# Interface edits in a minibinder against DNA ligase (ATP)

Target, DNA ligase (ATP): MKVPTAKNTFDHSGELRRSRSSGPAKRPRFVVQKHDASTVHYDFRIEVGNVLKSWAVPKGPSTDPGKKRLMIPTEDHALEYADFEGVIPEGKYGAGTVLVWDCGCYRNITEKDGEIQPIDEALAAGHVLIQLFGKKLKGGYALQRTGSGADARWLLVKMDDQYADARRNPVSTEPKSVLTGRTIRQIATNADEDAAS

Starting binder: MKKSTRKYVEKQVKRIEKEVEALRYIPLRDYVLGKVSKDATLEDVLNLAKELKKLVKKKKIKSFLLVFDEDDPWFFVRFKRLKKKR

Modelled complex:
């Protein structure tokens, strides 16, 4: 099993400012990981505190505001998994292959009573508006819970802004990793011999 | 249940159980997601649901969801991951 390396760690927005006490507020990360197991599907994750809040998105994200993509809450992940690409278990059928399909920072734009609502409160309320600064996904997205309870389903919906585009289908037309440029097949076939040095 | 429905359902349940066991001990995900055949009838889907309920009762999986929409039908099966032994 390959362990993620420091080379796979994402620096948000390309900034190198690492001071806890200086500069503008640090923007949290988002990632969309693509899985090829028995069926190709996607995980959408956002950094909240010290974890990646995560959902399975069976059909993947859309850029069409008319498409409401089902999101199903899944377990939290450690932050270092945001940069993970590989095969787990290596070489075995059934576990699948993972690539980082998109990533970047996000900005919480959820408002309540004219004020930005903290992301954890917005998630608890089941209504979250975020702006994505990805390589593939840009602009506003709504994360909307439908119903109540821990097993409630959510919708991932592109907001109707300048980045809305019903003609794009990036899960089909932009299949490669934003970290390495590889296809999911290239990751699967090169898992043990990826070091071409 | 028709013979063709029984064979299809048994194959799907075996596939789901196999993938759950492959993922149970690794920190990748706590679910299995897959497609239901385009040729699956409503009866096939209902019988698949009945068999998945048996897996929930046996605690082999935690819960499941079956979705029929305008595209290919699909399933989502949640299971509890386990720590590696050692």
């Amino acid at each position: 099993m390959k362990v993620p390396t420091a080379k796979n760690t994402f620096d948000h927005s390309g900034e190198l400012r690492r001071s806890r006490s200086s500069g503008p507020a640090k923007r949290p990360r988002f990632v969309v990981q693509k899985h090829d197991a028995s069926t190709v599907h996607y995980d959408f994750r956002i950094e909240v505190g010290n974890v990646l809040k995560s959902w399975a998105v069976p059909k993947g994200p859309s850029t069409d505001p008319g498409k409401k993509r089902l999101m199903i809450p899944t377990e939290d992940h450690a932050l270092e998994y945001a940069d993970f690409e590989g095969v787990i278990p290596e070489g075995k059928y059934g576990a699948g292959t993972v690539l980082v399909w998109d990533c970047g920072c996000y900005r919480n734009i959820t408002e309540k009573d004219g004020e930005i609502q903290p992301i954890d409160e917005a998630l608890a309320a089941g209504h979250v508006l975020i702006q994505l600064f990805g390589k593939k996904l840009k602009g506003g997205y709504a994360l909307q819970r439908t119903g109540s309870g821990a097993d409630a389903r959510w919708l991932l919906v592109k907001m109707d802004d300048q980045y809305a585009d019903a003609r794009r289908n990036p899960v089909s037309t932009e299949p490669k990793s934003v970290l390495t440029g590889r296809t999911i097949r290239q990751i699967a076939t090169n898992a043990d011999e990826d070091a071409a040095s | 249940m028709k013979k063709s429905t029984r064979k299809y359902v048994e194959k799907q349940v075996k596939r789901i159980e196999k993938e759950v066991e492959a993922l149970r001990y690794i920190p990748l995900r706590d679910y299995v997601l897959g497609k239901v055949s385009k040729d699956a009838t409503l009866e096939d889907v209902l019988n698949l649901a009945k068999e998945l309920k048996k897996l929930v009762k046996k605690k082999k999986i935690k819960s499941f969801l079956l979705v029929f929409d305008e595209d290919d039908p699909w399933f989502f099966v949640r299971f509890k991951r386990l720590k590696k032994k050692r």

All structures here are predicted, and every binding outcome is computed from them rather than measured.

## Y31->F and D71->E

The first trial combines binder edits Y31->F, in strand 1, and D71->E, in a loop, and is computed to be strongly unfavorable relative to the start. Phenylalanine still rests against target H41, A56 and T74, but lacks the hydroxyl that hydrogen-bonds to target H41 and D43. E71 preserves the salt bridge to target K59 while losing close packing there, and binder L33 loses contact with target T39. The missing hydrogen bonds are a plausible cause, although this trial cannot separate the edits.

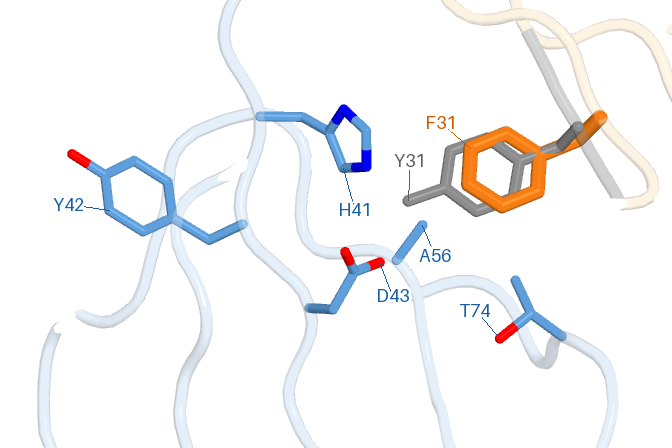
Y31->F, with the old side chain in gray, the new one in orange, and target H41, D43, A56 and T74 in blue. The close-ups each come from a single predicted structure, whose polar contacts are dashed; the text follows the consensus of the predictions, so the two can differ.

## R29->I and D30->E

The loop edits R29->I and D30->E are together computed to be highly unfavorable. Isoleucine trades a hydrogen bond to target H35 for nonpolar contact with target I88. E30 gains a hydrogen bond to the backbone of target E75 but keeps a negative charge beside that acidic residue. The new contacts apparently fail to compensate, and the start remains the running best.

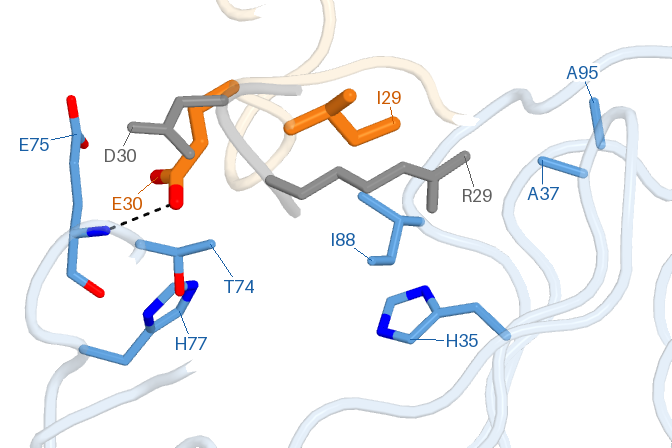
R29->I and D30->E near target H35, E75 and I88.

## Y31->N

On its own, Y31->N is computed to be strongly unfavorable. The binder can no longer be placed reliably, so its new contacts are unknown. Asparagine is polar, but probably too short to reach target H41 and D43 or to cover target A56 and T74 as the ring does.

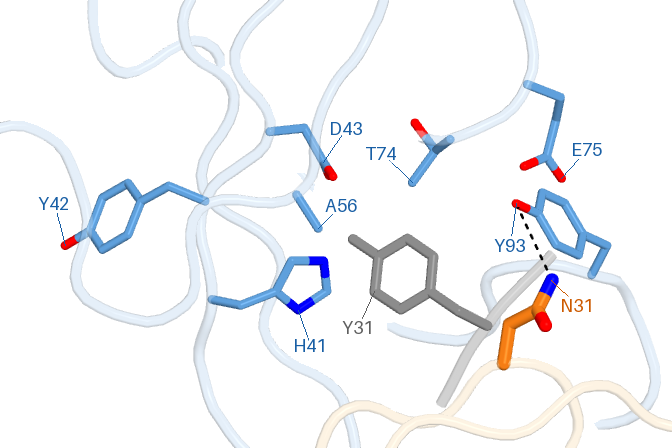
Y31->N among target H41, D43, A56 and T74.

## L65->I and W74->V

Pairing L65->I in strand 2 with W74->V in strand 3 is computed to be very unfavorable, and leaves the binding mode uncertain. L65 only grazes the target, whereas W74 lies against target P58, L70 and I72. Losing the broad indole from this nonpolar patch is the likelier explanation, though neither edit is tested alone.

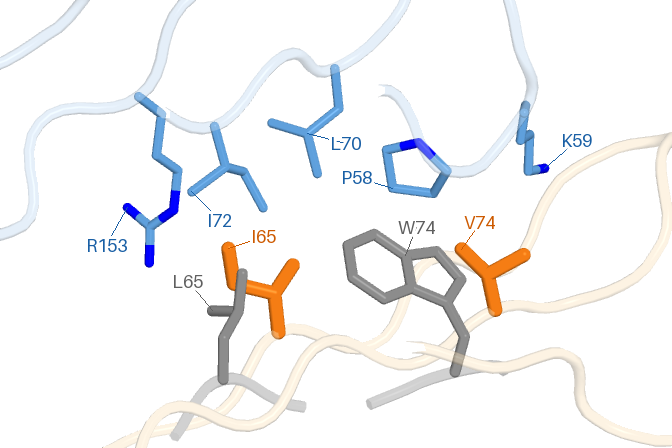
L65->I and W74->V beside target P58, L70, I72 and R153.

## G34->S

G34->S, in strand 1, is computed to be favorable, and this design becomes the running best. Glycine brushes target S38 and T39, and serine makes no persistent contact, so direct interactions do not explain the gain. Elsewhere, binder L28, V67 and D69 gain packing against target F84, I72 and K59, respectively, while binder L33 and K35 lose packing against target T39, and K35 also loses its backbone hydrogen bond there. Serine may restrict the flexible backbone and subtly reseat the binder.

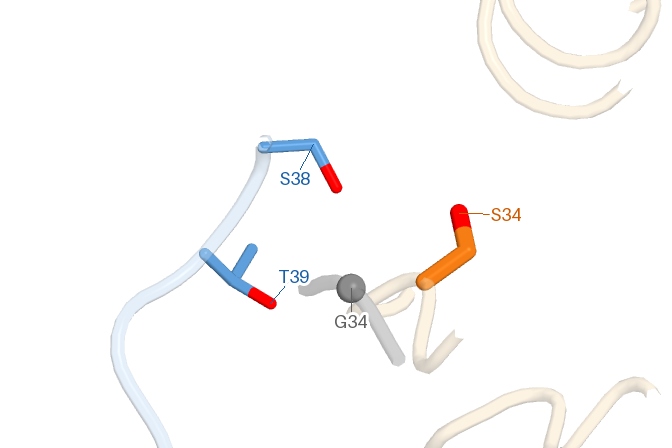
G34->S next to target S38 and T39.

## V67->E

Against the new running best, V67->E in strand 2 is computed to be strongly unfavorable. Valine sits against target L70 and I72, while the variant has no dependable placement. A carboxylate would probably shed water on this nonpolar surface without finding a compensating partner.

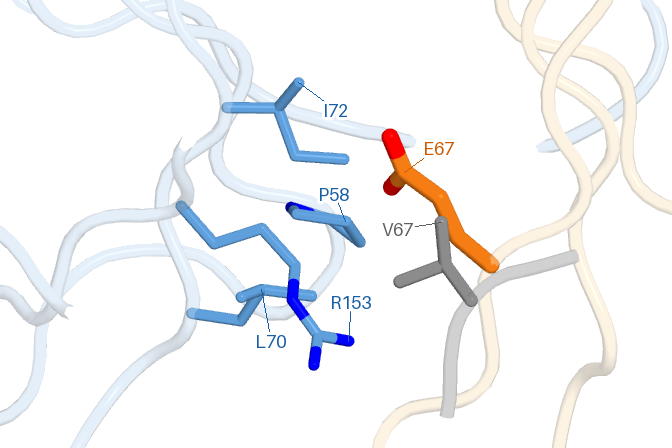
V67->E, overlaid on the earlier pose, near target L70 and I72.

## E19->L

In helix 1, E19->L is computed to be highly unfavorable. Glutamate hydrogen-bonds to target S38 and touches target G94. Leucine's side chain cannot form that bond, which may explain why the predicted complex becomes uncertain.

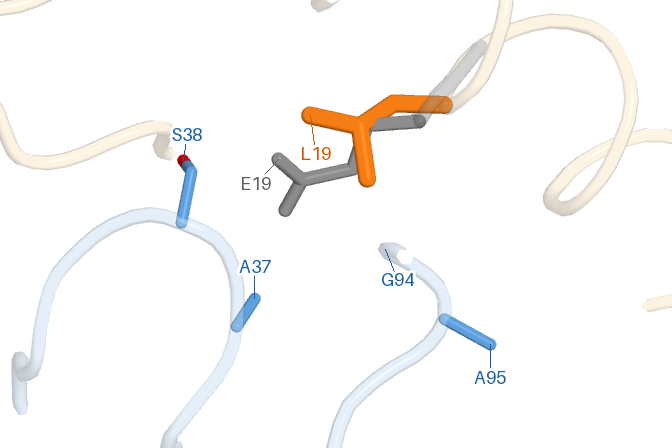
E19->L, superimposed on the earlier pose, with target S38, G94 and A95.

## A22->S and P27->L

The combination of A22->S in helix 1 and P27->L in the following loop is computed to be very unfavorable. A22 contacts target A95, while P27 lies against target F10 and G14 and makes a backbone hydrogen bond to target Y81. No reliable arrangement emerges for the variant. Added polarity at position 22 or the loss of proline's rigidity could be responsible.

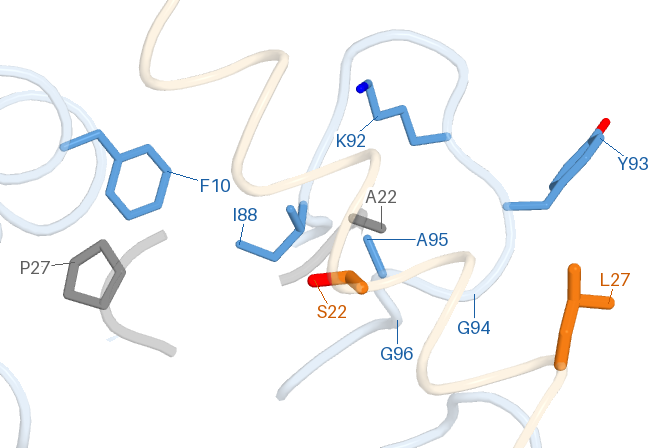
A22->S and P27->L, laid onto the earlier pose, near target F10, I88 and A95.

## Y31->F

Made alone on the running best, Y31->F is computed to be unfavorable. The ring still meets target H41, A56 and T74, but loses its hydrogen bonds to target H41 and D43 and its packing against D43. Binder V67 also loses contact with target I72. This trial isolates the hydroxyl and suggests that aromatic packing supplies only part of tyrosine's contribution.

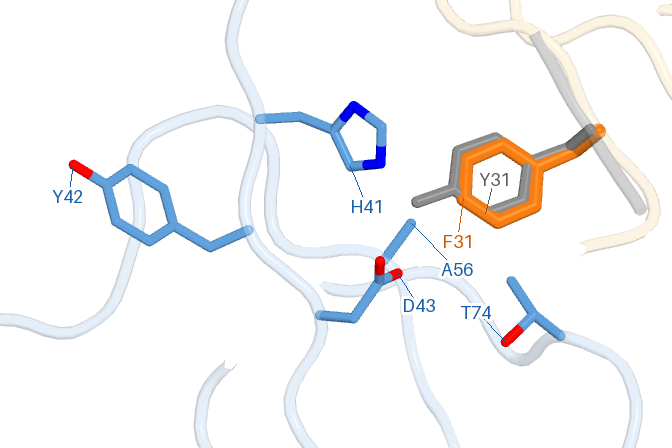
Y31->F beside target H41, D43, A56 and T74.

## L33->T and L65->K

Together, the strand edits L33->T and L65->K are computed to be unfavorable. L33 fits against target H41 and P58 and makes a backbone hydrogen bond to target T39, whereas the shorter threonine only skims this region. Position 65 stays marginal, brushing target A150 instead of D151. Binder R29 gains a backbone hydrogen bond to target H77 and binder F76 reaches target A56, apparently without offsetting the losses.

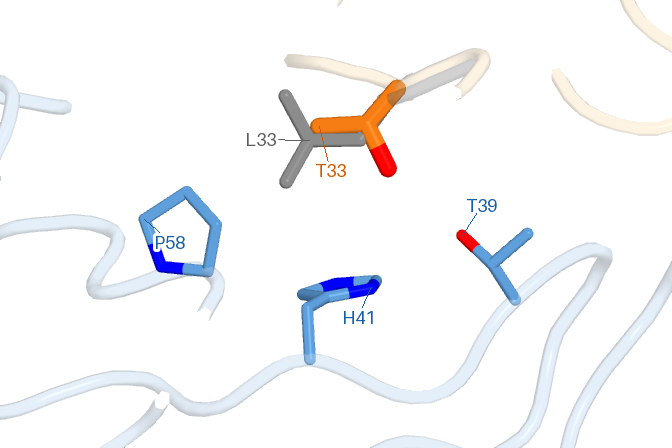
L33->T with target T39, H41 and P58.

## E70->M and D72->L

E70->M in a loop, combined with D72->L in strand 3, is computed to be strongly unfavorable. Both acids form salt bridges to target K59, and E70 also pairs with target R69. The variant's position is unresolved, plausibly because nonpolar side chains cannot complement this basic patch. The share of each edit is unknown.

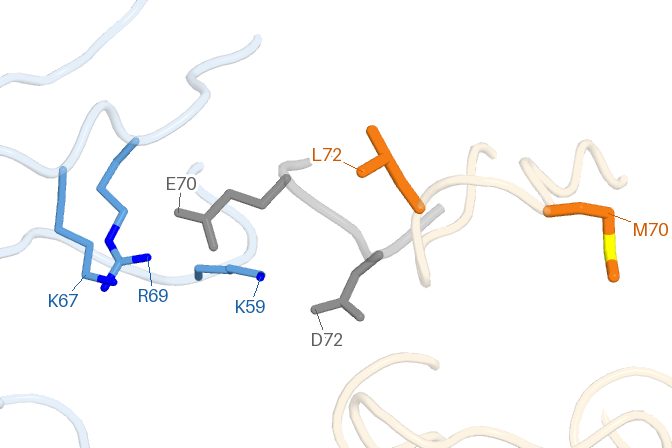
E70->M and D72->L, overlaid on the earlier pose, near target K59, K67 and R69.

## D30->L and R78->H

A trial of D30->L, just before strand 1, and R78->H, in strand 3, is computed to be highly unfavorable and yields no trustworthy placement. Leucine removes the like charge near target E75, but puts a nonpolar group beside a carboxylate. Histidine may be too short to preserve arginine's hydrogen bond to the backbone of target P73. Either change could account for the result.

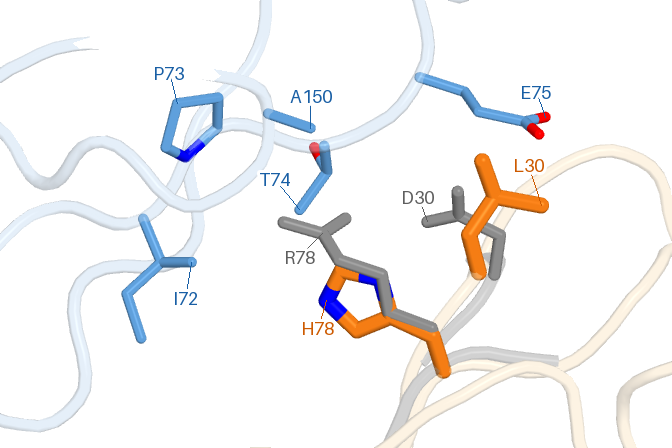
D30->L and R78->H, laid onto the earlier pose, with target P73, T74 and E75.

## I26->K and W74->M

The loop edit I26->K and the strand edit W74->M are jointly computed to be very unfavorable. In the running best, I26 contacts target F10 and I88, and W74 covers target T39 and P58. The variant's contacts cannot be assigned with confidence. A charge among nonpolar neighbors and the loss of a flat aromatic surface are both plausible costs.

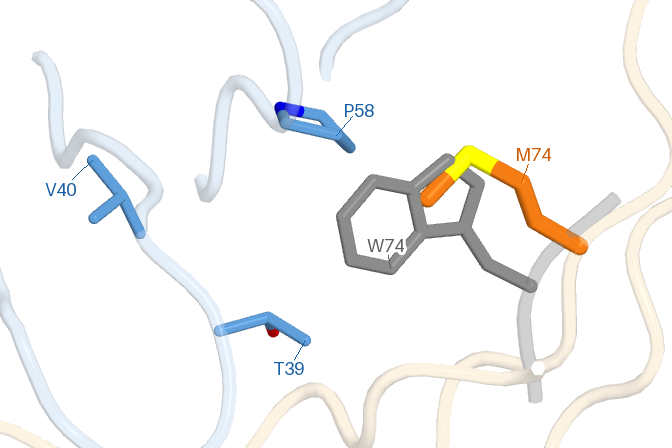
W74->M, superimposed on the earlier pose, beside target T39, V40 and P58.

## D30->N and L65->A

D30->N with L65->A is computed to be favorable, and both edits join G34->S in the running best. Asparagine keeps the loop's contact with target E75 while removing the negative charge, which probably relieves repulsion. In strand 2, alanine gives up a glancing contact with target D151, and binder D69 gains packing against target R69. Charge relief is a reasonable interpretation, but the gain belongs to the pair.

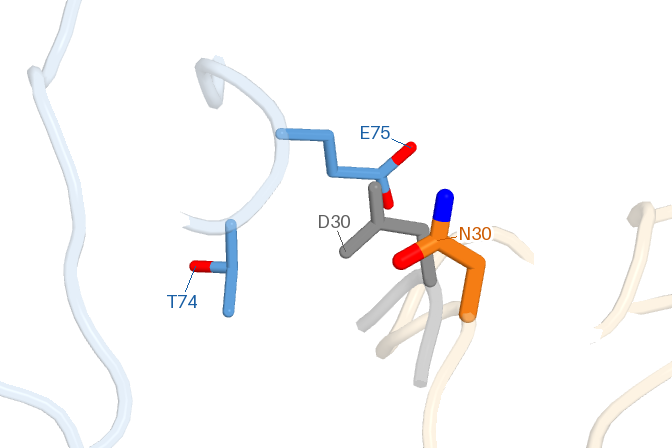
D30->N next to target T74 and E75.

## L33->T

Applied alone to this running best, L33->T is computed to be strongly unfavorable. Leucine's packing against target H41 and P58 gives way to faint contacts with target S38, T39 and H41. Binder F76 again reaches target A56, while binder D69 loses its packing against target R69. Both threonine trials suggest a need for leucine's nonpolar reach, although their different backgrounds prevent any conclusion that L65->K softens the loss.

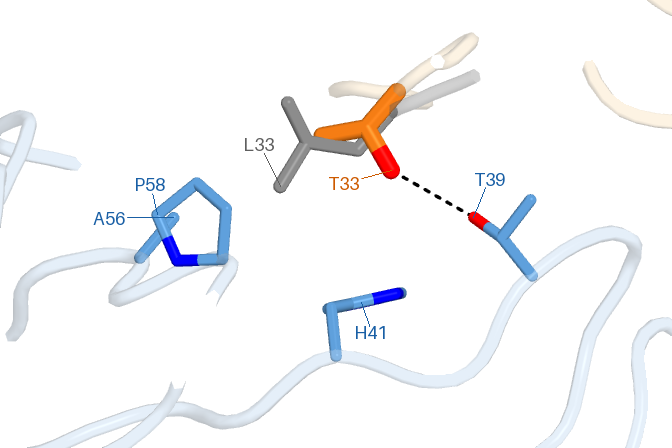
L33->T among target T39, H41, A56 and P58.

## D69->K and D72->E

Combining D69->K in strand 2 with D72->E in strand 3 is computed to be highly unfavorable, leaving the complex poorly defined. D69 hydrogen-bonds to the backbone of target K59 and L70, and D72 forms a salt bridge to K59. Lysine cannot accept such hydrogen bonds and brings positive charge toward target K59 and R69. It is the likelier cause, though lengthening the acid at position 72 may also matter.

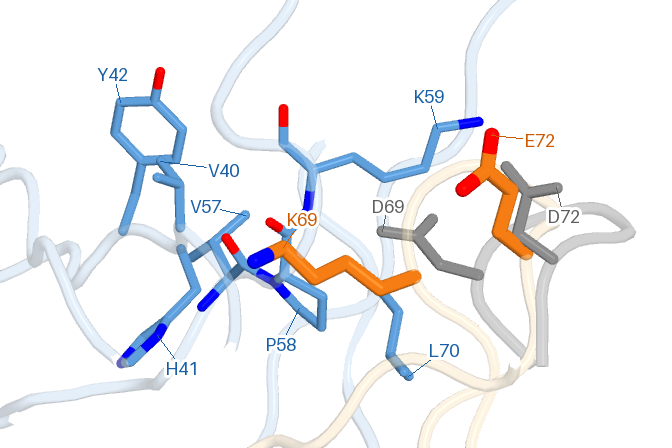
D69->K and D72->E, overlaid on the earlier pose, near target P58, K59 and L70.

## N30->K

The loop edit N30->K is computed to be strongly unfavorable. Asparagine rests against target E75, and although lysine could in principle form a salt bridge there, the variant cannot be positioned reliably. Opposite charge alone therefore seems insufficient, and a compact side chain may fit this site better.

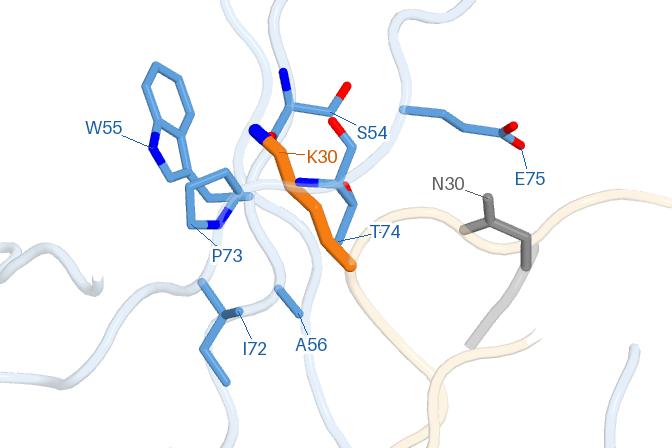
N30->K, laid onto the earlier pose, with target I72, P73, T74 and E75.

## The design with D30->N, G34->S and L65->A

The overall best carries D30->N, G34->S and L65->A. This combination is computed to be strongly favorable relative to the start, and its interface is predicted with confidence.

Final binder: MKKSTRKYVEKQVKRIEKEVEALRYIPLRNYVLSKVSKDATLEDVLNLAKELKKLVKKKKIKSFALVFDEDDPWFFVRFKRLKKKR

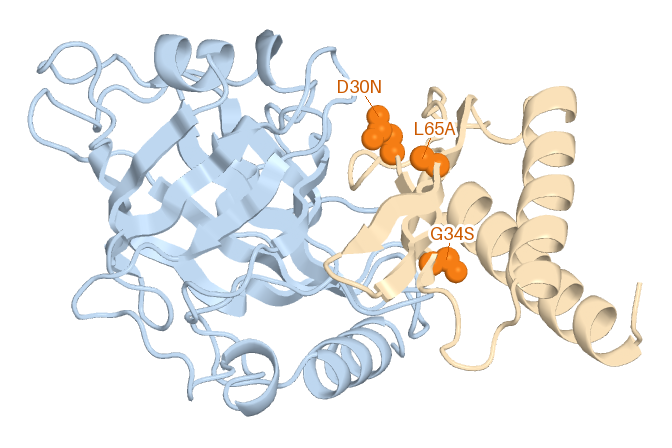
The final complex, with the target in pale blue, the binder in pale orange, and side chains that differ from the start as orange spheres.

The predictions favor an interface built around binder strand 1: tyrosine at position 31, providing both a ring and hydrogen bonds to target H41 and D43, and leucine at 33 against target H41 and P58. They also favor nonpolar valine at 67 against target L70 and I72, hydrogen-bonding glutamate at 19 for target S38, and serine over glycine at 34.

Less directly, paired edits support acids at binder positions 69, 70 and 72 facing target K59 and R69, a large aromatic at 74, a nonpolar residue at 26 and arginine at 78. Position 30 appears to suit a compact, neutral, polar side chain beside target E75, while 65 tolerates alanine. The predictions disfavor shrinking the main packing residues, putting charge on nonpolar patches, removing the acids that face the basic patch, and placing lysine at position 30 on the strength of charge alone.